Target, a VOC domain-containing protein from Fusobacterium: MSIQFKLHHNGCAVKNLEKAIKYYVDVMGYEIYIPPFKFEEENIMVCFLKSPNENVLLELIEGIGDKSPIRKYIKQFNGGVYHSCYQVDDIYKAILYLKKYDFIPLKKKIMENDRYIAKYMLTPDNYLIEFIQVKEGNEL

Starting nanobody (VHH): EVQLVESGGGLVQAGGSLGLSCSASGLIVSTYPMGWYRQAPGKQREFVARILSDGSTKYADTVKGRFTISRDNAKNTVYLQMNSLKPEDTAVYYCSSEQGIYGDYWGQGTLVTVSS

The two are predicted to dock like this:
């Protein structure tokens, strides 16, 4: 009955990934957790940084090309936190629970790989939240 | 282009030891979370060991105390030292490089067979 939600990371849309990494690392003391990589399927460049004082990641996301949802977000809002990701113990139970409280699952189906099971939902106020179930060995 | 190439697999008697290597190109092993997974015939690929850029490690409960993950940054290579091997450790062992929720780069695997 009690579902625990643990903040895992925030996804932050940025105009220039290299410049953003520099000031988070050099000014705010973040450490690179996963160095920059291109994810072709969504036309984005991504880097994961780890906070020096918290066990929470910061995902920096730069859009590539005009079709990227990140480029559209930047054009509309000039940047900022694009989504938050919360860890749950059982993602299927969490989805059922959240639907009772008017969270809306996005059309994109549940994504699963060897490390994670993930689902995007919207809060009743249209904030994008990602929920993940972490498989063995992938705890922060 | 990222390539991960595993080596060191083979046949070993129960109770024996075997060292696996993962040579990487196209990425720097000291900066990516690296890991080992294994897959026995007819089973799902399962987590074995993980080493983070800061050097911290995690192991599956089934291998704790017997397996050690390490890396050599000069050779851009990740290792898995396997001791006190059991027949249940028989599997194809895969090296991986984590890209978070976006998946992994995987090697082709190296077969380890542990005989009674």
């Amino acid at each position: 009955m009690s579902i625990q939600f643990k903040l895992h990371h925030n996804g932050c849309a940025v105009k220039n990934l290299e410049k953003a990494i520099k000031y988070y690392v050099d000014v705010m003391g973040y450490e690179i957790y996963i160095p920059p990589f291109k994810f072709e399927e969504e036309n984005i460049m991504v880097c994961f940084l780890k906070s020096p004082n918290e066990n929470v990641l910061l995902e920096l996301i730069e859009g590539i090309g005009d079709k990227s949802p990140i480029r559209k977000y930047i054009k509309q809002f000039n940047g900022g936190v694009y989504h938050s990701c919360y860890q749950v113990d059982d993602i299927y139970k969490a989805i059922l629970y959240l639907k009772k409280y008017d969270f809306i699952p996005l059309k994109k189906k549940i994504m699963e790989n060897d490390r994670y099971i993930a689902k995007y939902m919207l809060t009743p106020d249209n904030y994008l939240i990602e929920f993940i179930q972490v498989k063995e060995g992938n705890e922060l | 282009e990222v390539q991960l190439v595993e080596s060191g697999g083979g046949l070993v008697q129960a109770g024996g030891s075997l060292g696996l290597s993962c040579s990487a190109s196209g990425l720097i092993v000291s900066t990516y979370p690296m890991g080992w997974y294994r897959q026995a015939p007819g089973k799902q690929r399962e987590f074995v060991a993980r080493i983070l850029s800061d050097g911290s490690t995690k192991y599956a409960d089934t291998v704790k105390g017997r397996f050690t993950i390490s890396r050599d940054n000069a050779k851009n290579t990740v290792y898995l030292q396997m001791n006190s091997l059991k027949p249940e450790d028989t599997a194809v062992y895969y090296c991986s490089s984590e890209q978070g929720i976006y998946g992994d780069y995987w090697g082709q695997g190296t077969l380890v067979t542990v005989s009674s």

The site has a hydrophobic strand surface, including target Ile34, Phe37, Phe39 and Phe48, and charged loops carrying Asp114, Arg115 and Glu139. The binder's CDR3 lies on the strands and, with CDR2 and the framework, meets the loops. Numbering is sequential along each chain, not an antibody scheme. All structures and binding outcomes here are computed, not measured. Each design is compared with the parent sequence, the best so far.

The thing to know about P33F/G100R/I101F is that it greatly weakens the predicted interaction. In the parent sequence, Pro33 rests on target Ile34, Ile101 on Tyr116, and Gly100 grazes the surface. The larger side chains may crowd the site, but the variant has no reliable pose to show this.

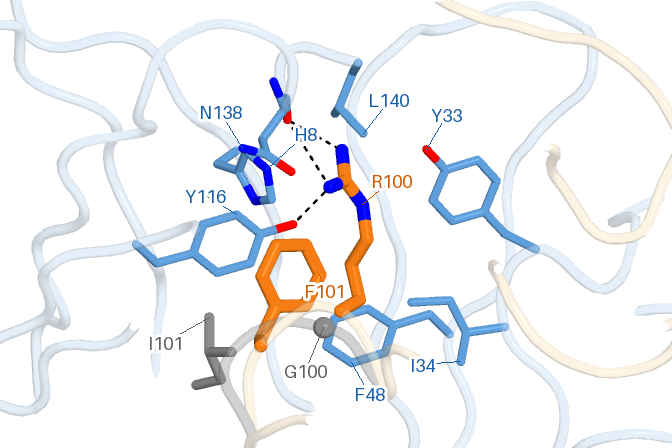
I101F and G100R near target Ile34, Phe48 and Tyr116, with old side chains gray, new ones orange and target residues blue. Throughout, dashed lines are the polar contacts of just the one model drawn; only those that persist from model to model count as bonds in the text.

If R50F/Y102I were made, binding would probably be severely compromised. Binder Arg50 hydrogen-bonds to target Tyr33 and Gly137, while Tyr102 lies among hydrophobic residues and bonds to Glu59. Neither new side chain can form hydrogen bonds, which may be why no convincing complex emerges.

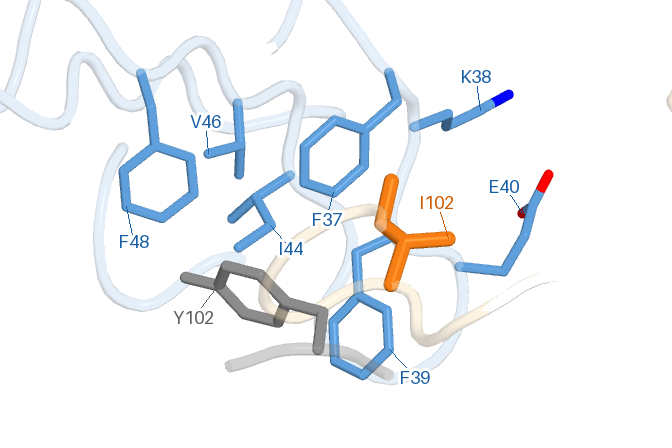
Y102I laid onto the parent pose, near target Phe37, Phe39 and Phe48.

P33G/L52T vs. the parent sequence: weaker in prediction. Binder Pro33 and Leu52 originally cover target Ile34 and Tyr33, respectively. The variant's placement is uncertain, but reduced nonpolar surface or a more flexible CDR1 could be responsible.

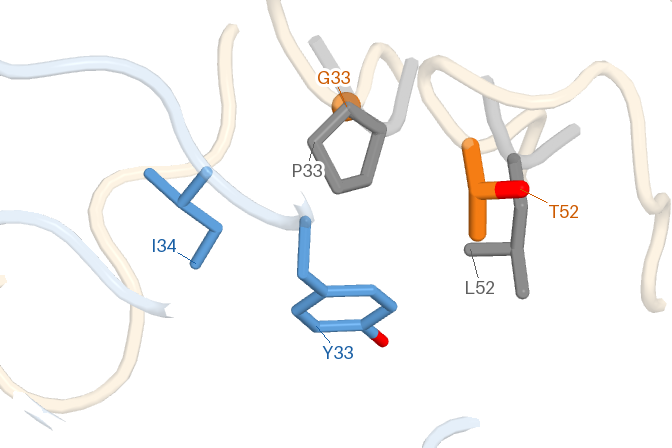
P33G and L52T beside target Tyr33 and Ile34.

Versus the parent sequence, the Y32I/R50A variant is probably a far weaker binder. It gives up the ring lying on target Ile34 and Pro35 along with the binder's hydrogen-bonding Arg50. No dependable pose results, and either loss could matter.

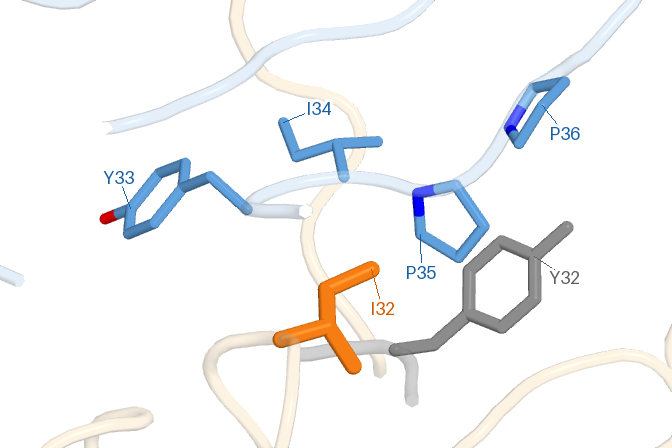
Y32I beside target Ile34 and Pro35.

The thing to know about Y32R/Q99R/G100M is that it strengthens the predicted interaction. Where Gly100 hardly made contact, Met100 reaches target His8, Ile34, Phe48 and Leu140. Binder Arg99 keeps target Phe37 and adds Ile34, while Arg32 trades packing on Pro35 for a hydrogen bond to the Tyr33 backbone. The pose shifts, and target Asp114 bonds to binder Tyr37 instead of Arg45. Methionine plausibly fills vacant hydrophobic space, though its effect is not isolated. All three mutations carry forward.

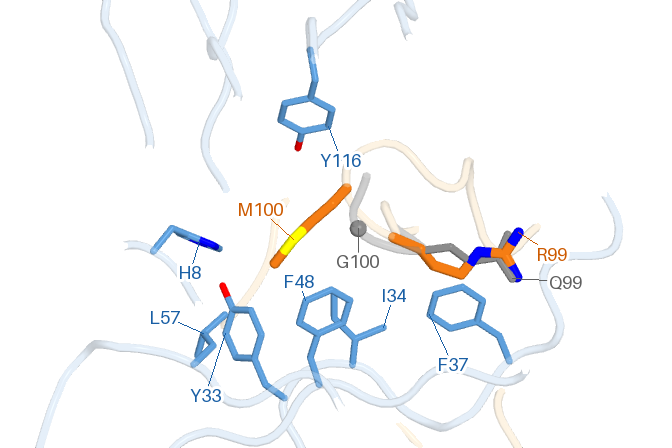
G100M and Q99R among target His8, Ile34, Phe37 and Phe48.

If L52T were made alone, binding would probably be compromised. Binder Leu52 now sits against target Asn138 and Glu139. Threonine only brushes Glu139 and seems too short to maintain that packing.

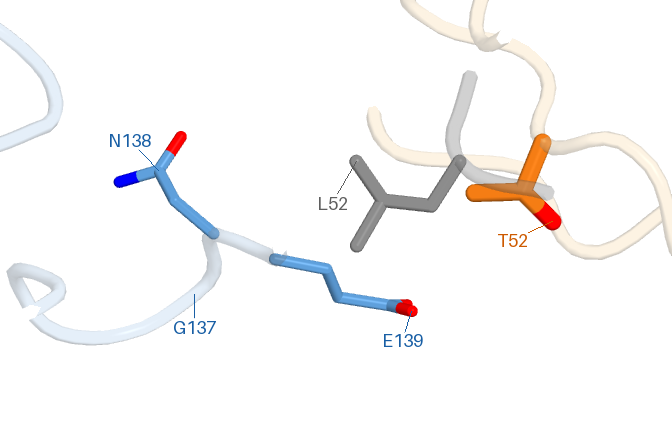
L52T beside target Asn138 and Glu139.

R32S/Y102S vs. the parent sequence: predicted to be much weaker, with no trustworthy pose. Serine is probably too small to replace either Arg32's bond to the target Tyr33 backbone or Tyr102's hydrophobic packing and bond to target Glu59.

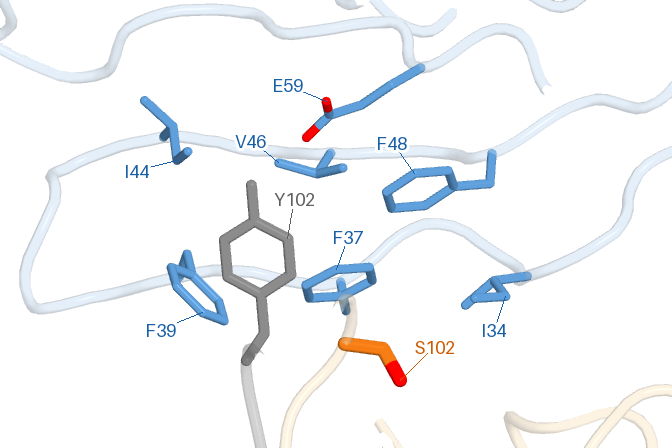
Y102S among target Phe37, Phe39, Phe48 and Glu59.

Versus the parent sequence, T31P/M100F/Y102F probably binds far more weakly. Binder Thr31 only skims target Tyr33, but proline could distort its loop. Phenylalanine is stiffer than Met100, which fits against target Ile34 and Phe48, and lacks the hydroxyl that Tyr102 offers Glu59. Without a reliable complex, these explanations remain tentative.

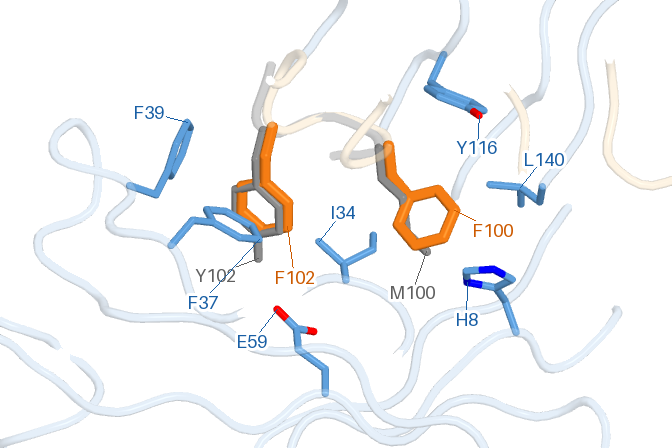
M100F and Y102F near target Ile34, Phe37 and Glu59.

The thing to know about I101L is that it leaves the predicted interaction about the same. Both isomers contact target Tyr116, and leucine exchanges Met111 for Ile132, apparently an even hydrophobic trade. The parent sequence keeps Ile101.

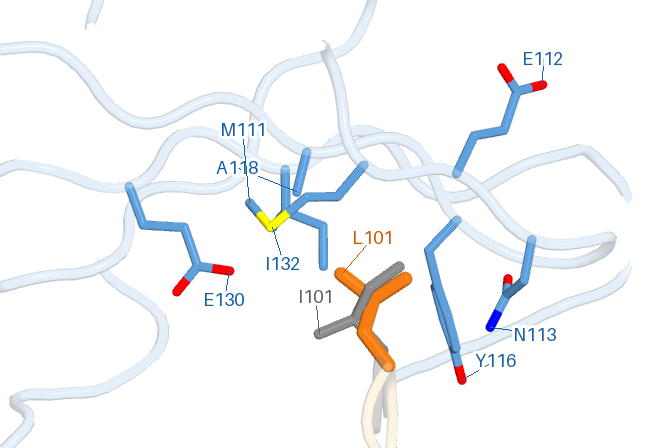
I101L among target Met111, Tyr116 and Ile132.

If L52Y were made, binding would probably suffer badly. Tyrosine meets target Glu139 and Leu140, where leucine met Asn138 and Glu139. Binder Ile101 gains a backbone hydrogen bond, but Val2, Arg32 and Pro33 lose packing, suggesting that the ring fits at the expense of other contacts.

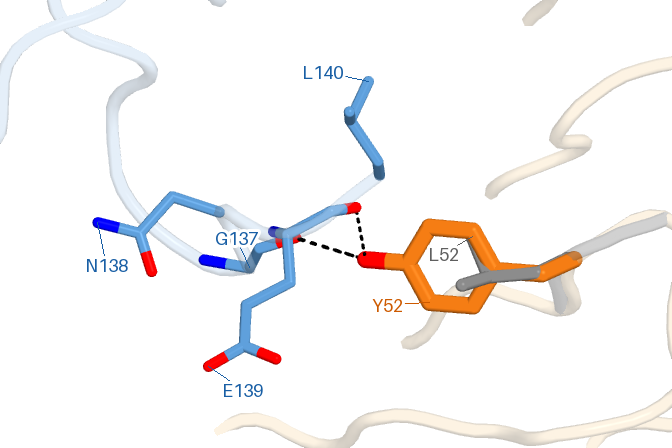
L52Y near target Glu139 and Leu140, with the parent laid onto the new pose.

T31R/S53G vs. the parent sequence: much weaker in prediction. Glycine removes the Ser53 hydroxyl that bonds to target Glu139, and arginine adds bulk and charge where Thr31 grazed target Tyr33. The variant cannot be placed reliably, and neither mutation can be singled out.

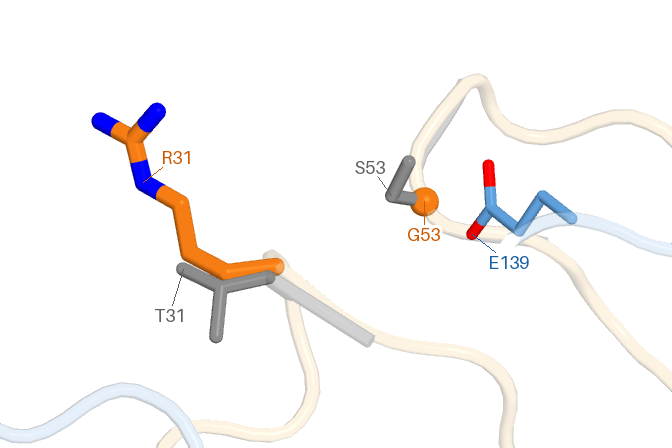
T31R and S53G laid onto the parent pose, with target Glu139.

Versus the parent sequence, the L52F variant is probably a far weaker binder, and its pose is unresolved. Taken with threonine and tyrosine, this suggests that the space beside target Asn138 and Glu139 suits leucine's intermediate size and shape.

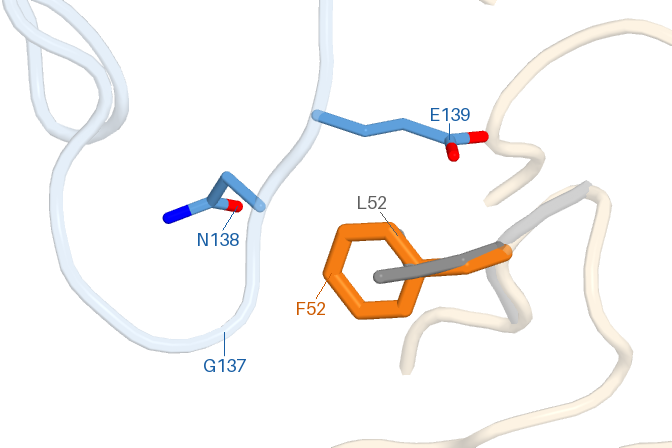
L52F laid onto the parent pose, beside target Asn138 and Glu139.

The thing to know about E98A is that it strengthens the predicted interaction. Binder Glu98 forms a salt bridge with target Arg115 and a hydrogen bond to Tyr116. Alanine loses both bonds yet still touches both residues, while binder Arg50 gains packing on target Asn138 and Ile101 on Ala118. The bonds may not have repaid the cost of taking a carboxylate out of water. E98A joins the parent sequence.

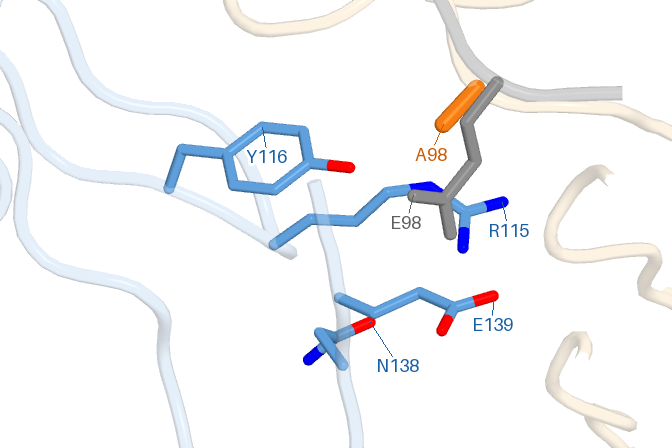
E98A beside target Arg115 and Tyr116.

If R32Q/P33N were made, binding would probably be greatly compromised. Binder residue 32 leaves target Tyr33 and Ile34 to bond with the Pro36 backbone, and residue 33 leaves Glu139 for Tyr33 and Pro35. The pose shifts, separating binder Val2 and Leu27 from target Pro35 and breaking Tyr37's bond to Asp114. The new hydrogen bonds apparently do not compensate.

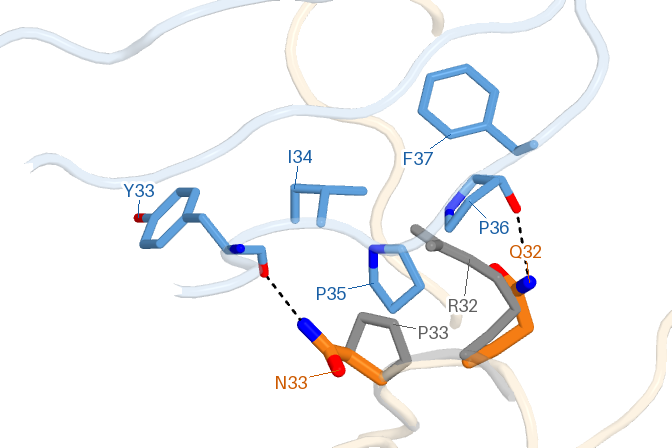
R32Q and P33N along target Tyr33 to Phe37, with the parent laid onto the new pose.

R50Y/S53R/S96Q vs. the parent sequence: computed to be far weaker. Binder Tyr50 contacts target Gly137 and Asn138 but lacks Arg50's salt bridge to Asp114. Arg53 keeps only the backbone bond of the pair Ser53 made with target Glu139, and residue 96 still just skims Arg115. The lost polar contacts, together with looser CDR1 packing, may explain the drop.

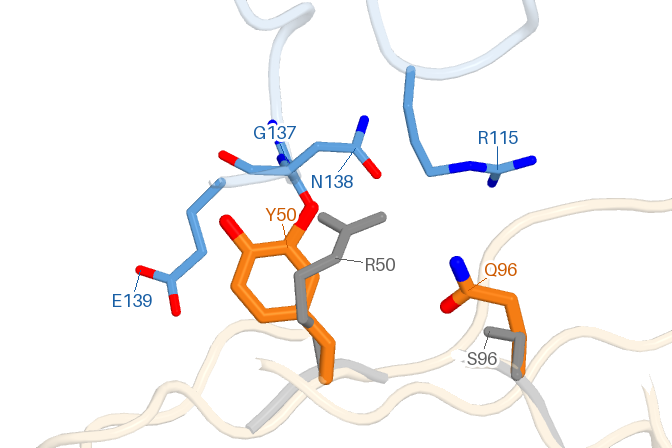
R50Y and S96Q near target Arg115, Gly137 and Asn138, with the parent laid onto the new pose.

Versus the parent sequence, the D54S/D104E variant is probably the stronger binder. Glu104 preserves the salt bridge to target Arg115, packs against Asn113 and Asp114, and bonds to the Asp114 backbone despite the like charge nearby. The pose shifts, bringing binder Tyr37 against Arg115 and rearranging the CDR1 contacts. Glutamate's longer reach may be the reason, although D54S, with no stable contact before or after, could act indirectly. Both mutations are kept.

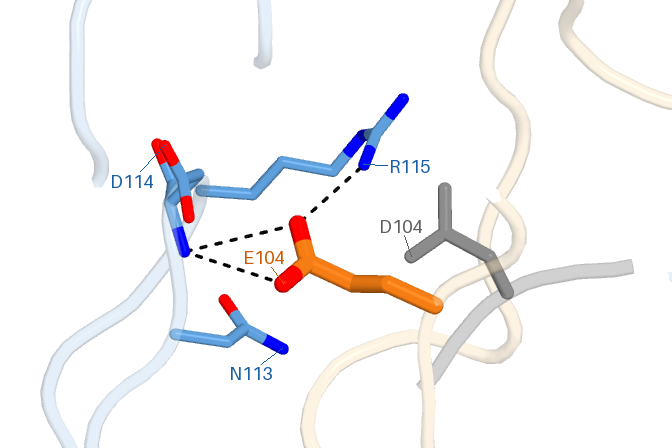
D104E beside target Asn113, Asp114 and Arg115.

The best design overall is Y32R/D54S/E98A/Q99R/G100M/D104E, which has a confidently modelled interface and is predicted to bind far better than the start: EVQLVESGGGLVQAGGSLGLSCSASGLIVSTRPMGWYRQAPGKQREFVARILSSGSTKYADTVKGRFTISRDNAKNTVYLQMNSLKPEDTAVYYCSSARMIYGEYWGQGTLVTVSS

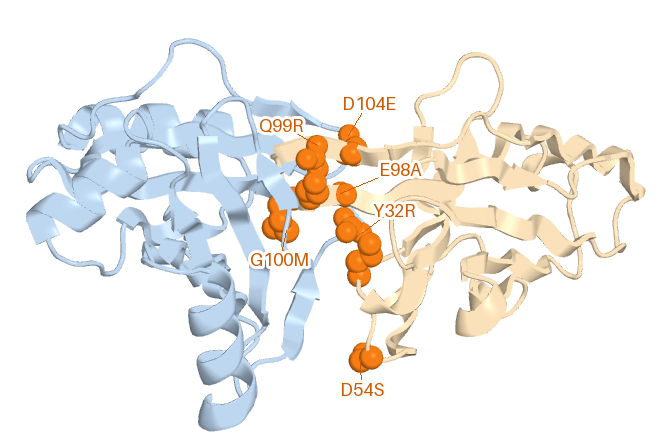
The final complex, with the target pale blue, the binder pale orange and side chains that differ from the start as orange spheres.

The predictions favor a CDR3 that fills the target's hydrophobic strand surface. That means a flexible methionine at binder position 100 against target Ile34, Phe48, Leu57 and Tyr116, isoleucine or leucine at 101 against Tyr116, and tyrosine at 102 to lie among the phenylalanines and bond to Glu59. Beside target Arg115, they prefer alanine to glutamate at 98, with the salt bridge supplied by a glutamate at 104. Binder Arg32, Pro33 and Arg99 add packing along target Tyr33 to Phe37, while Arg45 and Lys58 pair with target Asp114 and Glu139.

They disfavor threonine or an aromatic ring in place of binder Leu52. Designs that replace Pro33, Arg50, Ser53 or Tyr102, or shorten Arg32, also fare poorly. Only positions 52, 98 and 101 are varied alone, so the other preferences are less certain.